# Editing a minibinder against a DUF5678 domain protein

The target comes from a Chloroflexota DUF5678 domain-containing protein: MDVIVLRSDLRETLKKDAEQEARSVNDLVNEAVEHYLRERQQAKLDTEIAAYEAMHDELRQKYLGEWVAVHDQKLVEHDSDGLALYRRVRARFGRISVLIRQVTEESVEEVWIRTPSTGKIAP

The starting binder has 93 residues: GIYRYLSKYSKKAIKRGLKILKEQLLSADYKAKVIVDLEDQKVVIDILRYIAENYGLNYKVKNYGNYLKILLIFEGMSDEENIRRLRKILKKQ

The predicted pose of the binder on its target:
Amino acid sequence: MDVIVLRSDLRETLKKDAEQEARSVNDLVNEAVEHYLRERQQAKLDTEIAAYEAMHDELRQKYLGEWVAVHDQKLVEHDSDGLALYRRVRARFGRISVLIRQVTEESVEEVWIRTPSTGKIAP
Amino acid sequence: GIYRYLSKYSKKAIKRGLKILKEQLLSADYKAKVIVDLEDQKVVIDILRYIAENYGLNYKVKNYGNYLKILLIFEGMSDEENIRRLRKILKKQ
Repeated sequence: MDVIVLRSDLRETLKKDAEQEARSVNDLVNEAVEHYLRERQQAKLDTEIAAYEAMHDELRQKYLGEWVAVHDQKLVEHDSDGLALYRRVRARFGRISVLIRQVTEESVEEVWIRTPSTGKIAP
Repeated sequence: GIYRYLSKYSKKAIKRGLKILKEQLLSADYKAKVIVDLEDQKVVIDILRYIAENYGLNYKVKNYGNYLKILLIFEGMSDEENIRRLRKILKKQ
């Protein structure tokens, strides 16, 4: 079992925060690491989204309606079956974040989810 | 409540969608971002629809496949207050 060593200033801060919050230092560390790893995954996906948008005209011409996998800012795989693509990408790249989406007419797909407004009801 | 509204999904699928949203939105910054397996995407969006209709939230969801960006839009409120409302509602589910 590998040991992870924290800098003394971090240990002091975490001990103080854990004591003040009545929590274990382990819980605080796990929470912070989970947050950091998720932010890294999100940052990578944001980069791949920008790459998809830059490639969108070409992808629309070649692969409209298919699913694409974008990794390291490149198209690495495509498939008409999104779940088949997803499983194959997971097998190839493991837990590395890869953008997997359907190629659509618009580069960004948006859905509005609203409560009824105070506006008029259509005829 | 939510299980009757989303009765087309199994209870297990609804619980999994709620777990995804709770884990990724309760600790996040003011921009709500959700990484989601493709098989869970529909139930996650439908959970967000349930919440909007039953609690009076408005949002736009940018759908990037296995990644969703949720922009909470509510007149006169900051992004911080909007996400705080969503978090409070998610905790009750």

The site spans a target helix carrying Gln42, Leu45 and Asp46, a hydrophobic patch around Trp67, Tyr86 and Ile100, and a strand from Glu109 to Ile113 that pairs with the binder's second strand. All structures and binding effects here are computed, and none has been tested experimentally.

Each step edits the working design, the best so far. Edited residues are the binder's, and the partners they touch are the target's.

## Step 1: Leu38Phe, Leu57Glu, Asn66Gln

Helical Leu38 packs on target Trp67 and Tyr86. In the loops, Leu57 grazes target residues 113–115, and Asn66 hydrogen-bonds to the backbone of Val98 and Ile100.

Relative to the working design, the edits make a far poorer predicted binder. Phe38 adds contacts and Glu57 changes little, but Gln66 loses the hydrogen bonds, perhaps because it is too long.

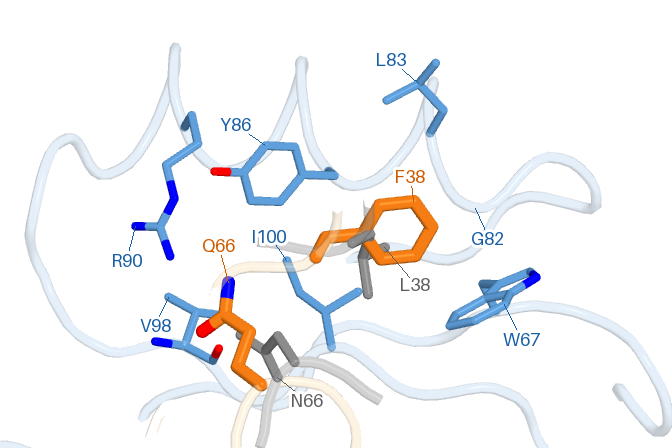
Asn66Gln and Leu38Phe near target Trp67, Tyr86, Val98 and Ile100, with old side chains gray, new ones orange and target residues blue. These views use one predicted model apiece and draw its polar contacts as dashes; the text goes by what most predictions agree on, which may be fewer bonds.

## Step 2: Ile35Leu, Gly56Ala, Tyr59Ala, Tyr67His

From the binder's sheet, Ile35 and Tyr67 cover the target helix around Gln42 and Leu45, and Tyr59 lies against Ile113. Loop Gly56 brushes Thr115.

Modelled binding drops sharply. Leu35 retains only Gln41, His67 leaves Gln42, and Ala59 keeps its backbone pairing without the packing. Thinner hydrophobic cover is a plausible cause.

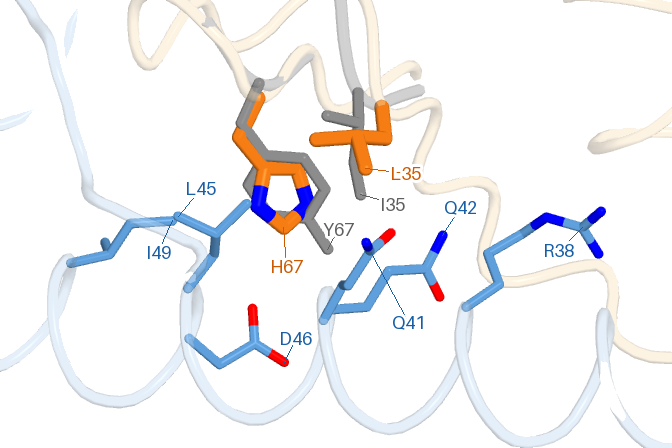
Tyr67His and Ile35Leu beside target Gln41, Gln42, Leu45 and Ile49.

## Step 3: Glu23Lys, Ser27His, Asn58Asp

Helical Glu23 and loop Ser27 skim target Arg38, with Ser27 also near His35. Loop Asn58 packs on Arg114 and hydrogen-bonds to the Thr115 backbone.

Predicted affinity goes up, and this becomes the working design. Lys23 forms a salt bridge with target Glu34, His27 packs on His35, and Asp58 keeps the old contacts. Better charge matching may contribute.

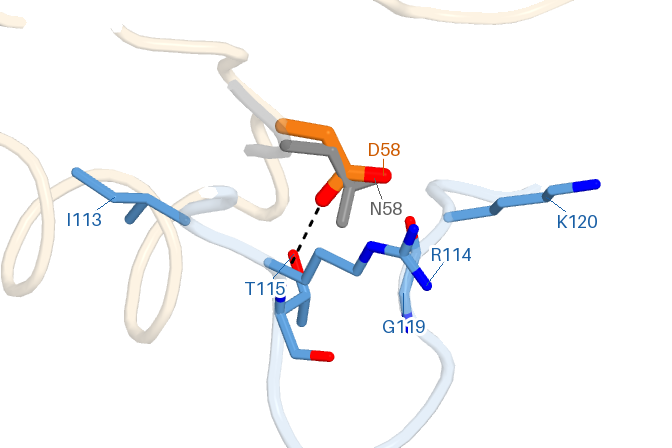
Asn58Asp beside target Arg114 and Thr115.

## Step 4: Ile35Ala, Leu38Arg, Phe74Asn

Ile35 rests on the target helix, Leu38 on Trp67, Gly82 and Tyr86, and loop Phe74 just reaches Lys120.

The binder is now expected to bind far less readily. Ala35 and Asn74 make no steady contact, Arg38 keeps only Trp67, and binder Asp37 loses target Tyr86. A charge probably suits this hydrophobic patch badly.

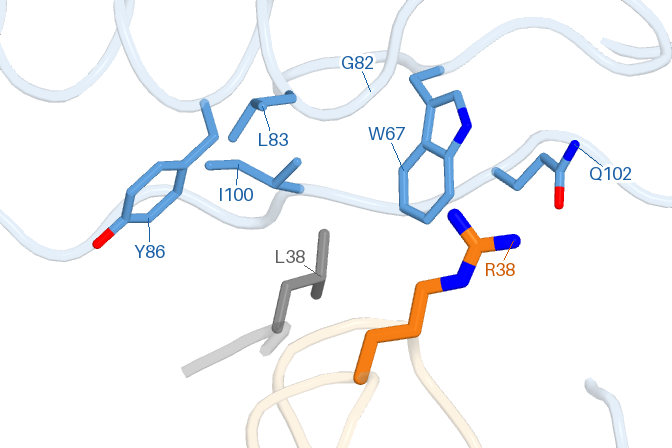
Leu38Arg near target Trp67, Gly82 and Tyr86.

## Step 5: Lys33Leu, Glu53Asp, Asn63Lys

Strand Lys33 forms a salt bridge with target Asp46, helical Glu53 touches Pro116, and strand Asn63 pairs with the Glu109 backbone.

The model makes this a much looser binder. Lys63 adds packing on target Val111, but Leu33 cannot form the bridge and the shorter Asp53 loses Pro116. Either loss could matter.

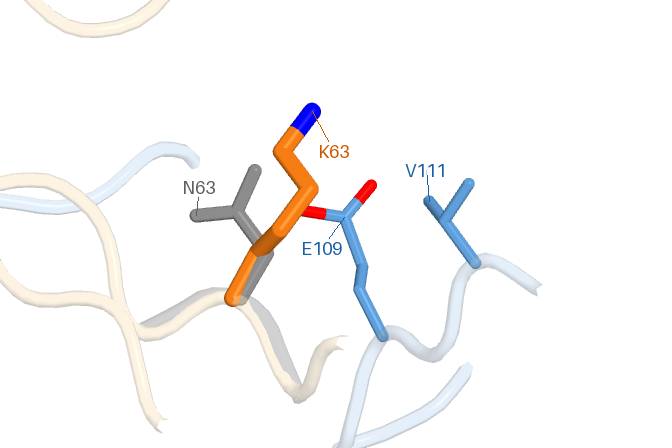
Asn63Lys beside target Glu109 and Val111.

## Step 6: Gln24Leu, Leu38Ile, Tyr64Leu

Helical Gln24 packs on target Arg38, Leu38 on the aromatic patch, and loop Tyr64 on Ile49.

The variant loses predicted affinity. Leu24 drops its contact, Ile38 trades Gly82 for Ile100, and Leu64 still touches Ile49. Side-chain shape may count as much as hydrophobicity.

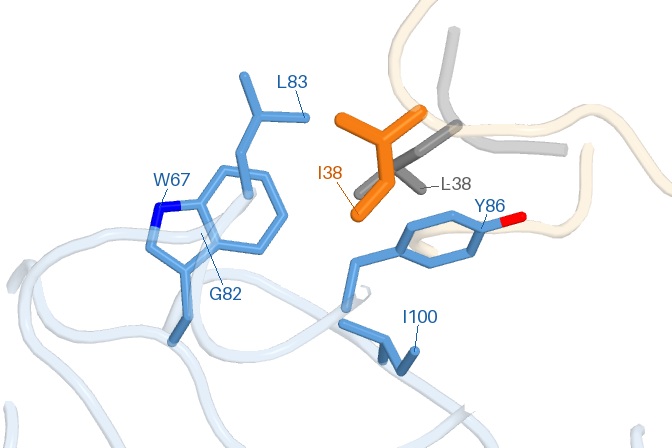
Leu38Ile among target Trp67, Tyr86 and Ile100.

## Step 7: Lys33Arg, Ile35Lys, Leu38Met

Lys33 and Ile35 hold the target helix, including Gln42, while Leu38 sits against Trp67 and Tyr86.

Against the working design, this is a far weaker computed binder. Arg33 adds a bridge to target Glu39, and Met38 keeps leucine's partners. Lys35 reaches Ser97 but abandons Gln41 and Gln42, so a charge beside target Leu45 is one suspect.

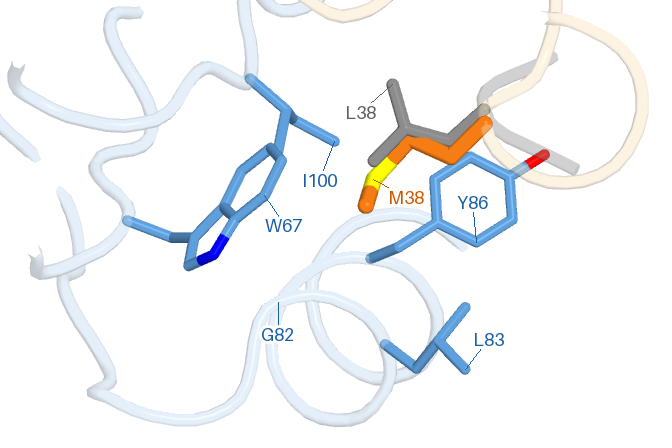
Leu38Met near target Trp67, Gly82 and Tyr86.

## Step 8: Leu26Lys, Asp29Lys, Tyr59Phe

Helical Leu26 grazes target Glu31, loop Asp29 has no steady partner, and Tyr59 packs on Ile113.

These edits push modelled binding upward and are carried forward. Lys26 forms a salt bridge with Glu31, despite nearby target Arg23. Lys29 stays free and Phe59 keeps tyrosine's contacts. The bridge is the most visible explanation, though it is not isolated.

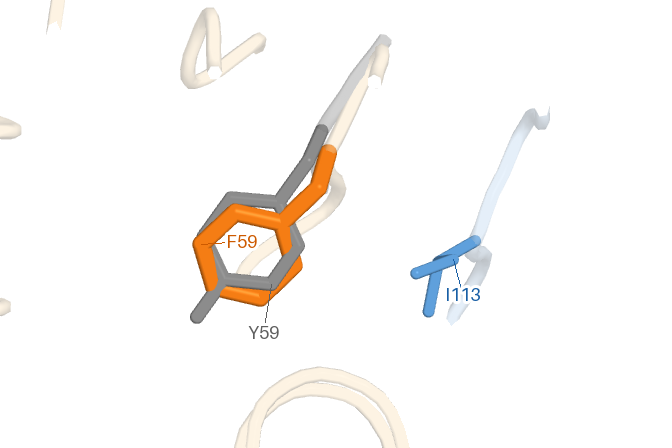
Tyr59Phe against target Ile113.

## Step 9: Ala52Gln, Asp58Gly, Asn66Met

The backbone of helical Ala52 and residue Asp58 both hydrogen-bond to target Thr115. Asn66 bonds to the Val98 and Ile100 backbone.

Predicted affinity falls steeply. Gln52 gains contacts around target Arg114, but Gly58 lets go of Thr115, and Met66 keeps only its main-chain bond while packing on Tyr86 and Ile100. Added packing seemingly cannot replace these polar anchors.

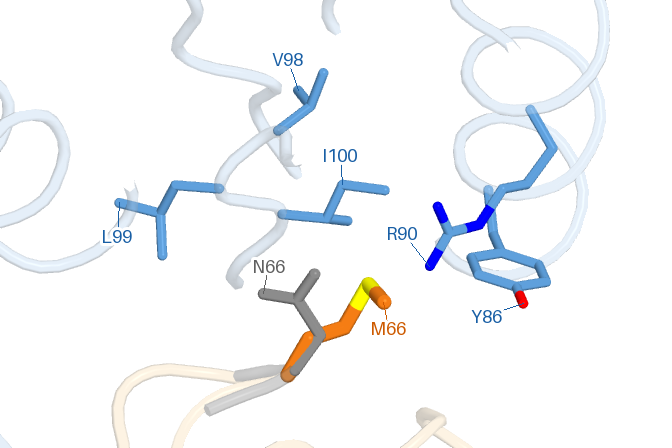
Asn66Met near target Tyr86, Val98 and Ile100.

## Step 10: Gln41Val, Lys62Arg, Ile73Leu, Phe74Lys

Strand Lys62 packs on target Val108 and Glu110, and loop Ile73 on Trp112. Helical Gln41 and Phe74 have no steady partners.

The binder is now predicted to bind more readily, and becomes the working design. Arg62 adds a salt bridge to Glu110, Leu73 keeps Trp112, and Val41 and Lys74 stay free. The backbone of binder Leu57 also bonds to target Thr115. No single edit can take the credit.

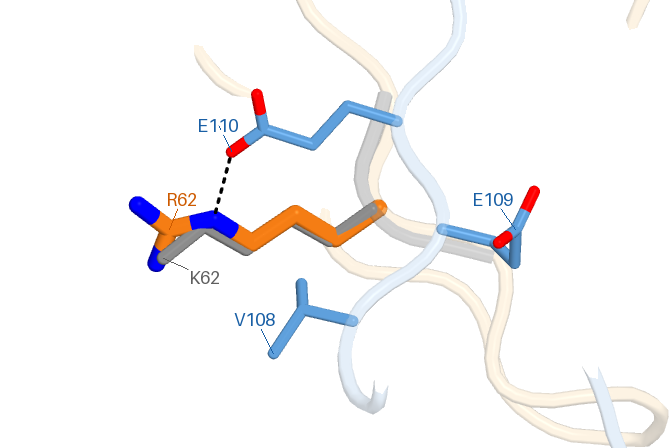
Lys62Arg beside target Val108 and Glu110.

## Step 11: Tyr64Phe, Gly65Ser, Arg85Leu

Tyr64 touches target Ile49, neighbouring Gly65 skims Ile100 and Arg101, and helical Arg85 lies outside the interface.

The edits likely loosen modelled binding. Phe64 leaves Ile49, while Ser65 packs on Arg101. The loop may rely on glycine's backbone freedom.

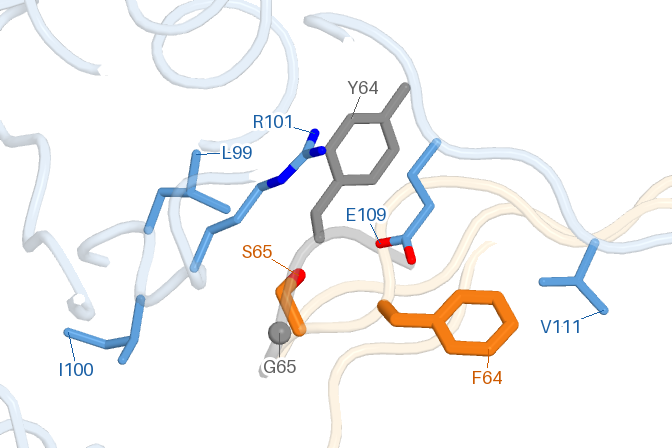
Tyr64Phe and Gly65Ser near target Ile100, Arg101 and Val111, with the old binder laid onto the new pose.

## Step 12: His27Ser, Asp58Asn, Arg62Lys

His27 contacts target Glu31 and His35, Asp58 bonds to Thr115, and Arg62 bridges to Glu110.

The variant roughly keeps its predicted affinity, and the working design stands. Ser27 bonds to His35, Asn58 still holds Thr115, and Lys62 packs without the bridge. All are reversions, which suggests the earlier gains do not now depend on these side chains.

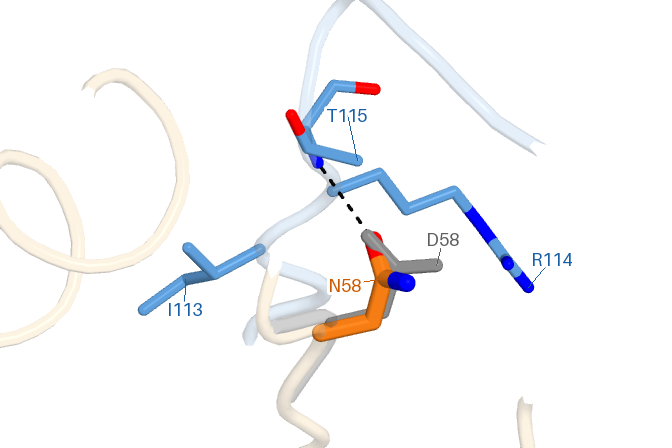
Asp58Asn beside target Arg114 and Thr115.

## Step 13: Lys23Glu, Arg62Glu, Lys74Arg

Lys23 and Arg62 form salt bridges with target Glu34 and Glu110 respectively, while Lys74 is free.

The result is an about equivalent predicted binder and is not kept. Both bridges vanish, as does binder Lys26's, and Glu62 sits near a like charge. These pairs are probably worth little, perhaps because water screens them.

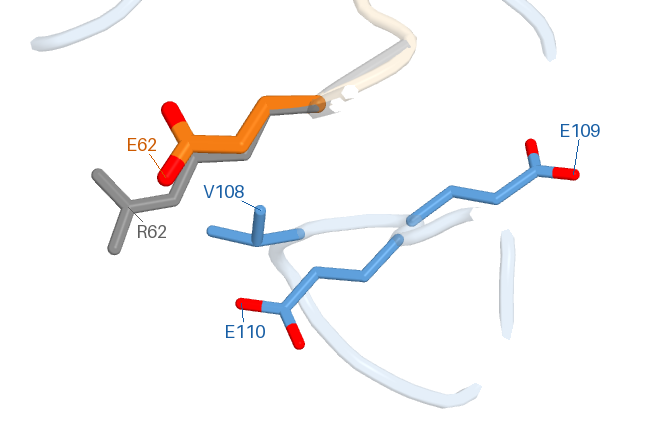
Arg62Glu beside target Val108 and Glu110.

## Step 14: Arg62His, Tyr64Trp, Arg85Val

Arg62 lies over target Val108 and Glu110, Tyr64 touches Ile49, and Arg85 has no partner.

Computed binding basically goes nowhere, so the working design stays. His62 hydrogen-bonds to Glu110, and Trp64 spreads onto target Tyr52, Glu53, Arg101 and Val108. The larger ring fits without evident benefit.

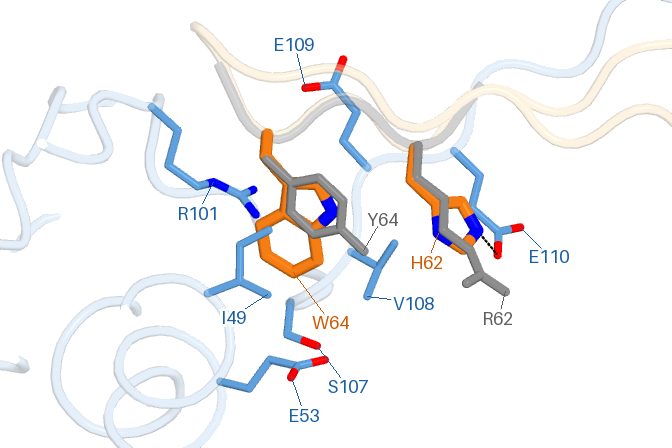
Tyr64Trp and Arg62His near target Ile49, Arg101, Val108 and Glu110.

## Step 15: His27Phe, Ile35Val, Leu57Phe, Phe59Leu

His27 touches target Glu31 and His35, and Ile35 the helix at Leu45. Leu57 bonds to Thr115 through its backbone, and Phe59 packs on Ile113.

Predicted affinity is about flat, and nothing is carried forward. Phe27 still packs, Val35 retains Gln41 and Leu45, and Phe57 and Leu59 keep the old contacts. Position 35 may favour β-branching, and position 59 apparently needs no ring.

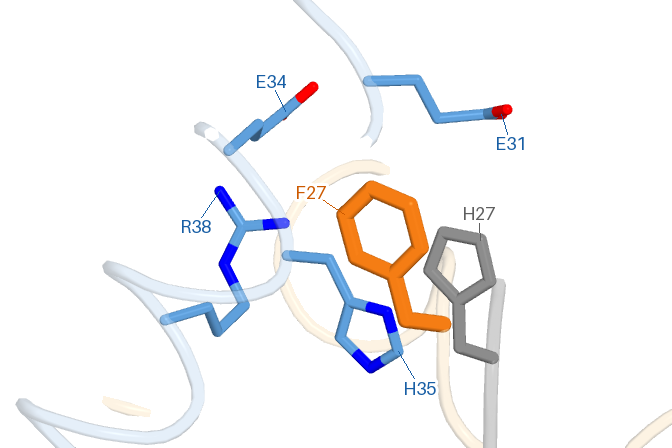
His27Phe beside target Glu31, Glu34 and His35.

## Step 16: Asp37Asn, Gly56Ala, Tyr64Met

Loop Asp37 hydrogen-bonds to target Tyr86 and forms a salt bridge with Arg90. Gly56 brushes Thr115, and Tyr64 touches Ile49.

The binder is expected to bind less readily. Asn37 keeps Tyr86 but loses the bridge, while Ala56 and Met64 keep their partners. The missing charge may be responsible, though the other edits could contribute.

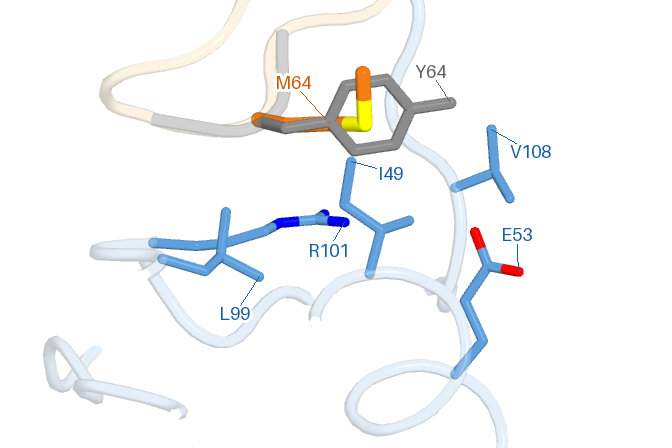
Tyr64Met near target Ile49 and Arg101.

## Step 17: Glu39Met, Val61Glu, Gly65Leu

Helical Glu39 grazes target Leu83, strand Val61 pairs with the Val111 backbone, and Gly65 lies near Ile100 and Arg101.

The prediction is a far looser binder. No reliable bound arrangement emerges, so new contacts cannot be read. A charge in the paired strand or bulk in the loop could be disruptive.

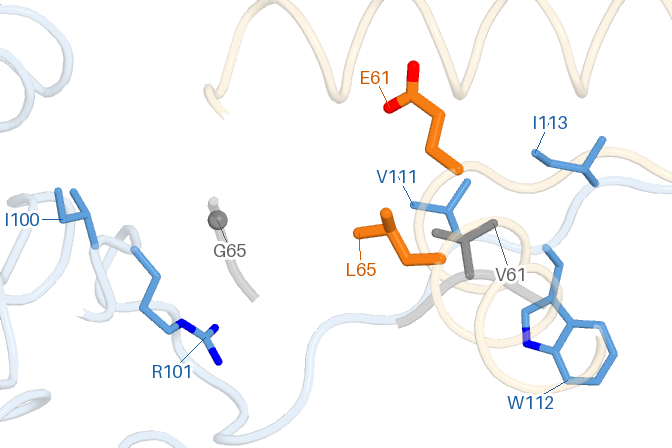
Val61Glu and Gly65Leu near target Ile100, Arg101 and Val111, with the variant laid onto the earlier design's pose.

## Step 18: Leu48Met, Val61Met, Lys69His

Helical Leu48 skims target Ile113, Val61 pairs with Val111, and strand Lys69 bridges to Asp46.

The variant holds about the same predicted affinity and is not adopted. Met48 makes no steady contact, Met61 preserves the pairing, and His69 hydrogen-bonds to Asp46, which may be an adequate substitute.

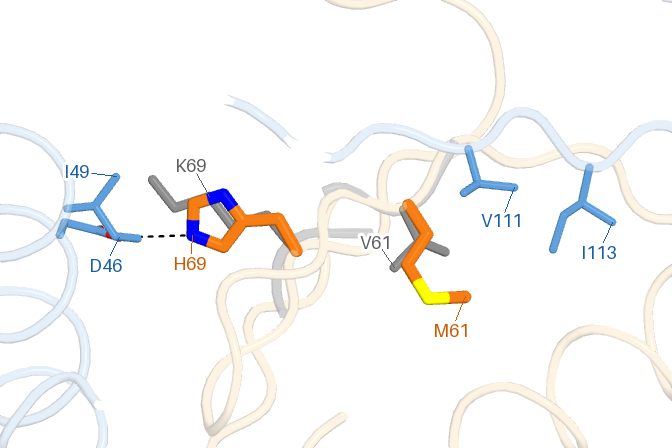
Val61Met and Lys69His near target Asp46 and Val111.

## The final design

The best design comes from step 10 and also carries the edits of steps 3 and 8. It has a confidently modelled interface and is predicted to bind far better than the start: GIYRYLSKYSKKAIKRGLKILKKQLKHAKYKAKVIVDLEDVKVVIDILRYIAENYGLDFKVRNYGNYLKILLLKEGMSDEENIRRLRKILKKQ

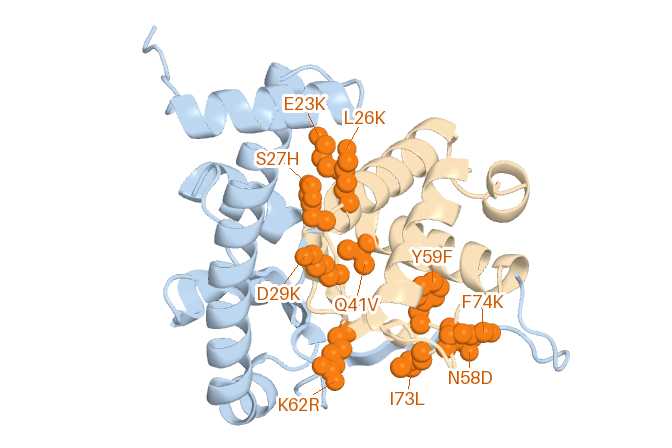
The final complex, with the target pale blue, the binder pale orange and side chains that differ from the start as orange spheres.

## What this target wants

Because edits always come in groups, these preferences are inferences. The predictions favour a binder strand at positions 59–63 paired with target Glu109 to Ile113, with a sizeable hydrophobic side chain at 59 and an uncharged one at 61.

Against the target helix, they favour Ile or Val at binder position 35, Tyr67, and Lys33 and a hydrogen-bond donor at 69 facing target Asp46. At the aromatic patch they favour binder Leu38, Asp37 towards target Arg90, and Asn66 bonding to the target backbone. Binder position 58 suits Asp or Asn beside target Thr115, and 64 suits Tyr or Trp.

Binder positions 23, 27 and 62 look tolerant, and extra contacts alone do not promise better predicted binding. The changes to avoid are charges at binder positions 35, 38 or 61, longer side chains at 66, and replacing the glycines at 56 and 65.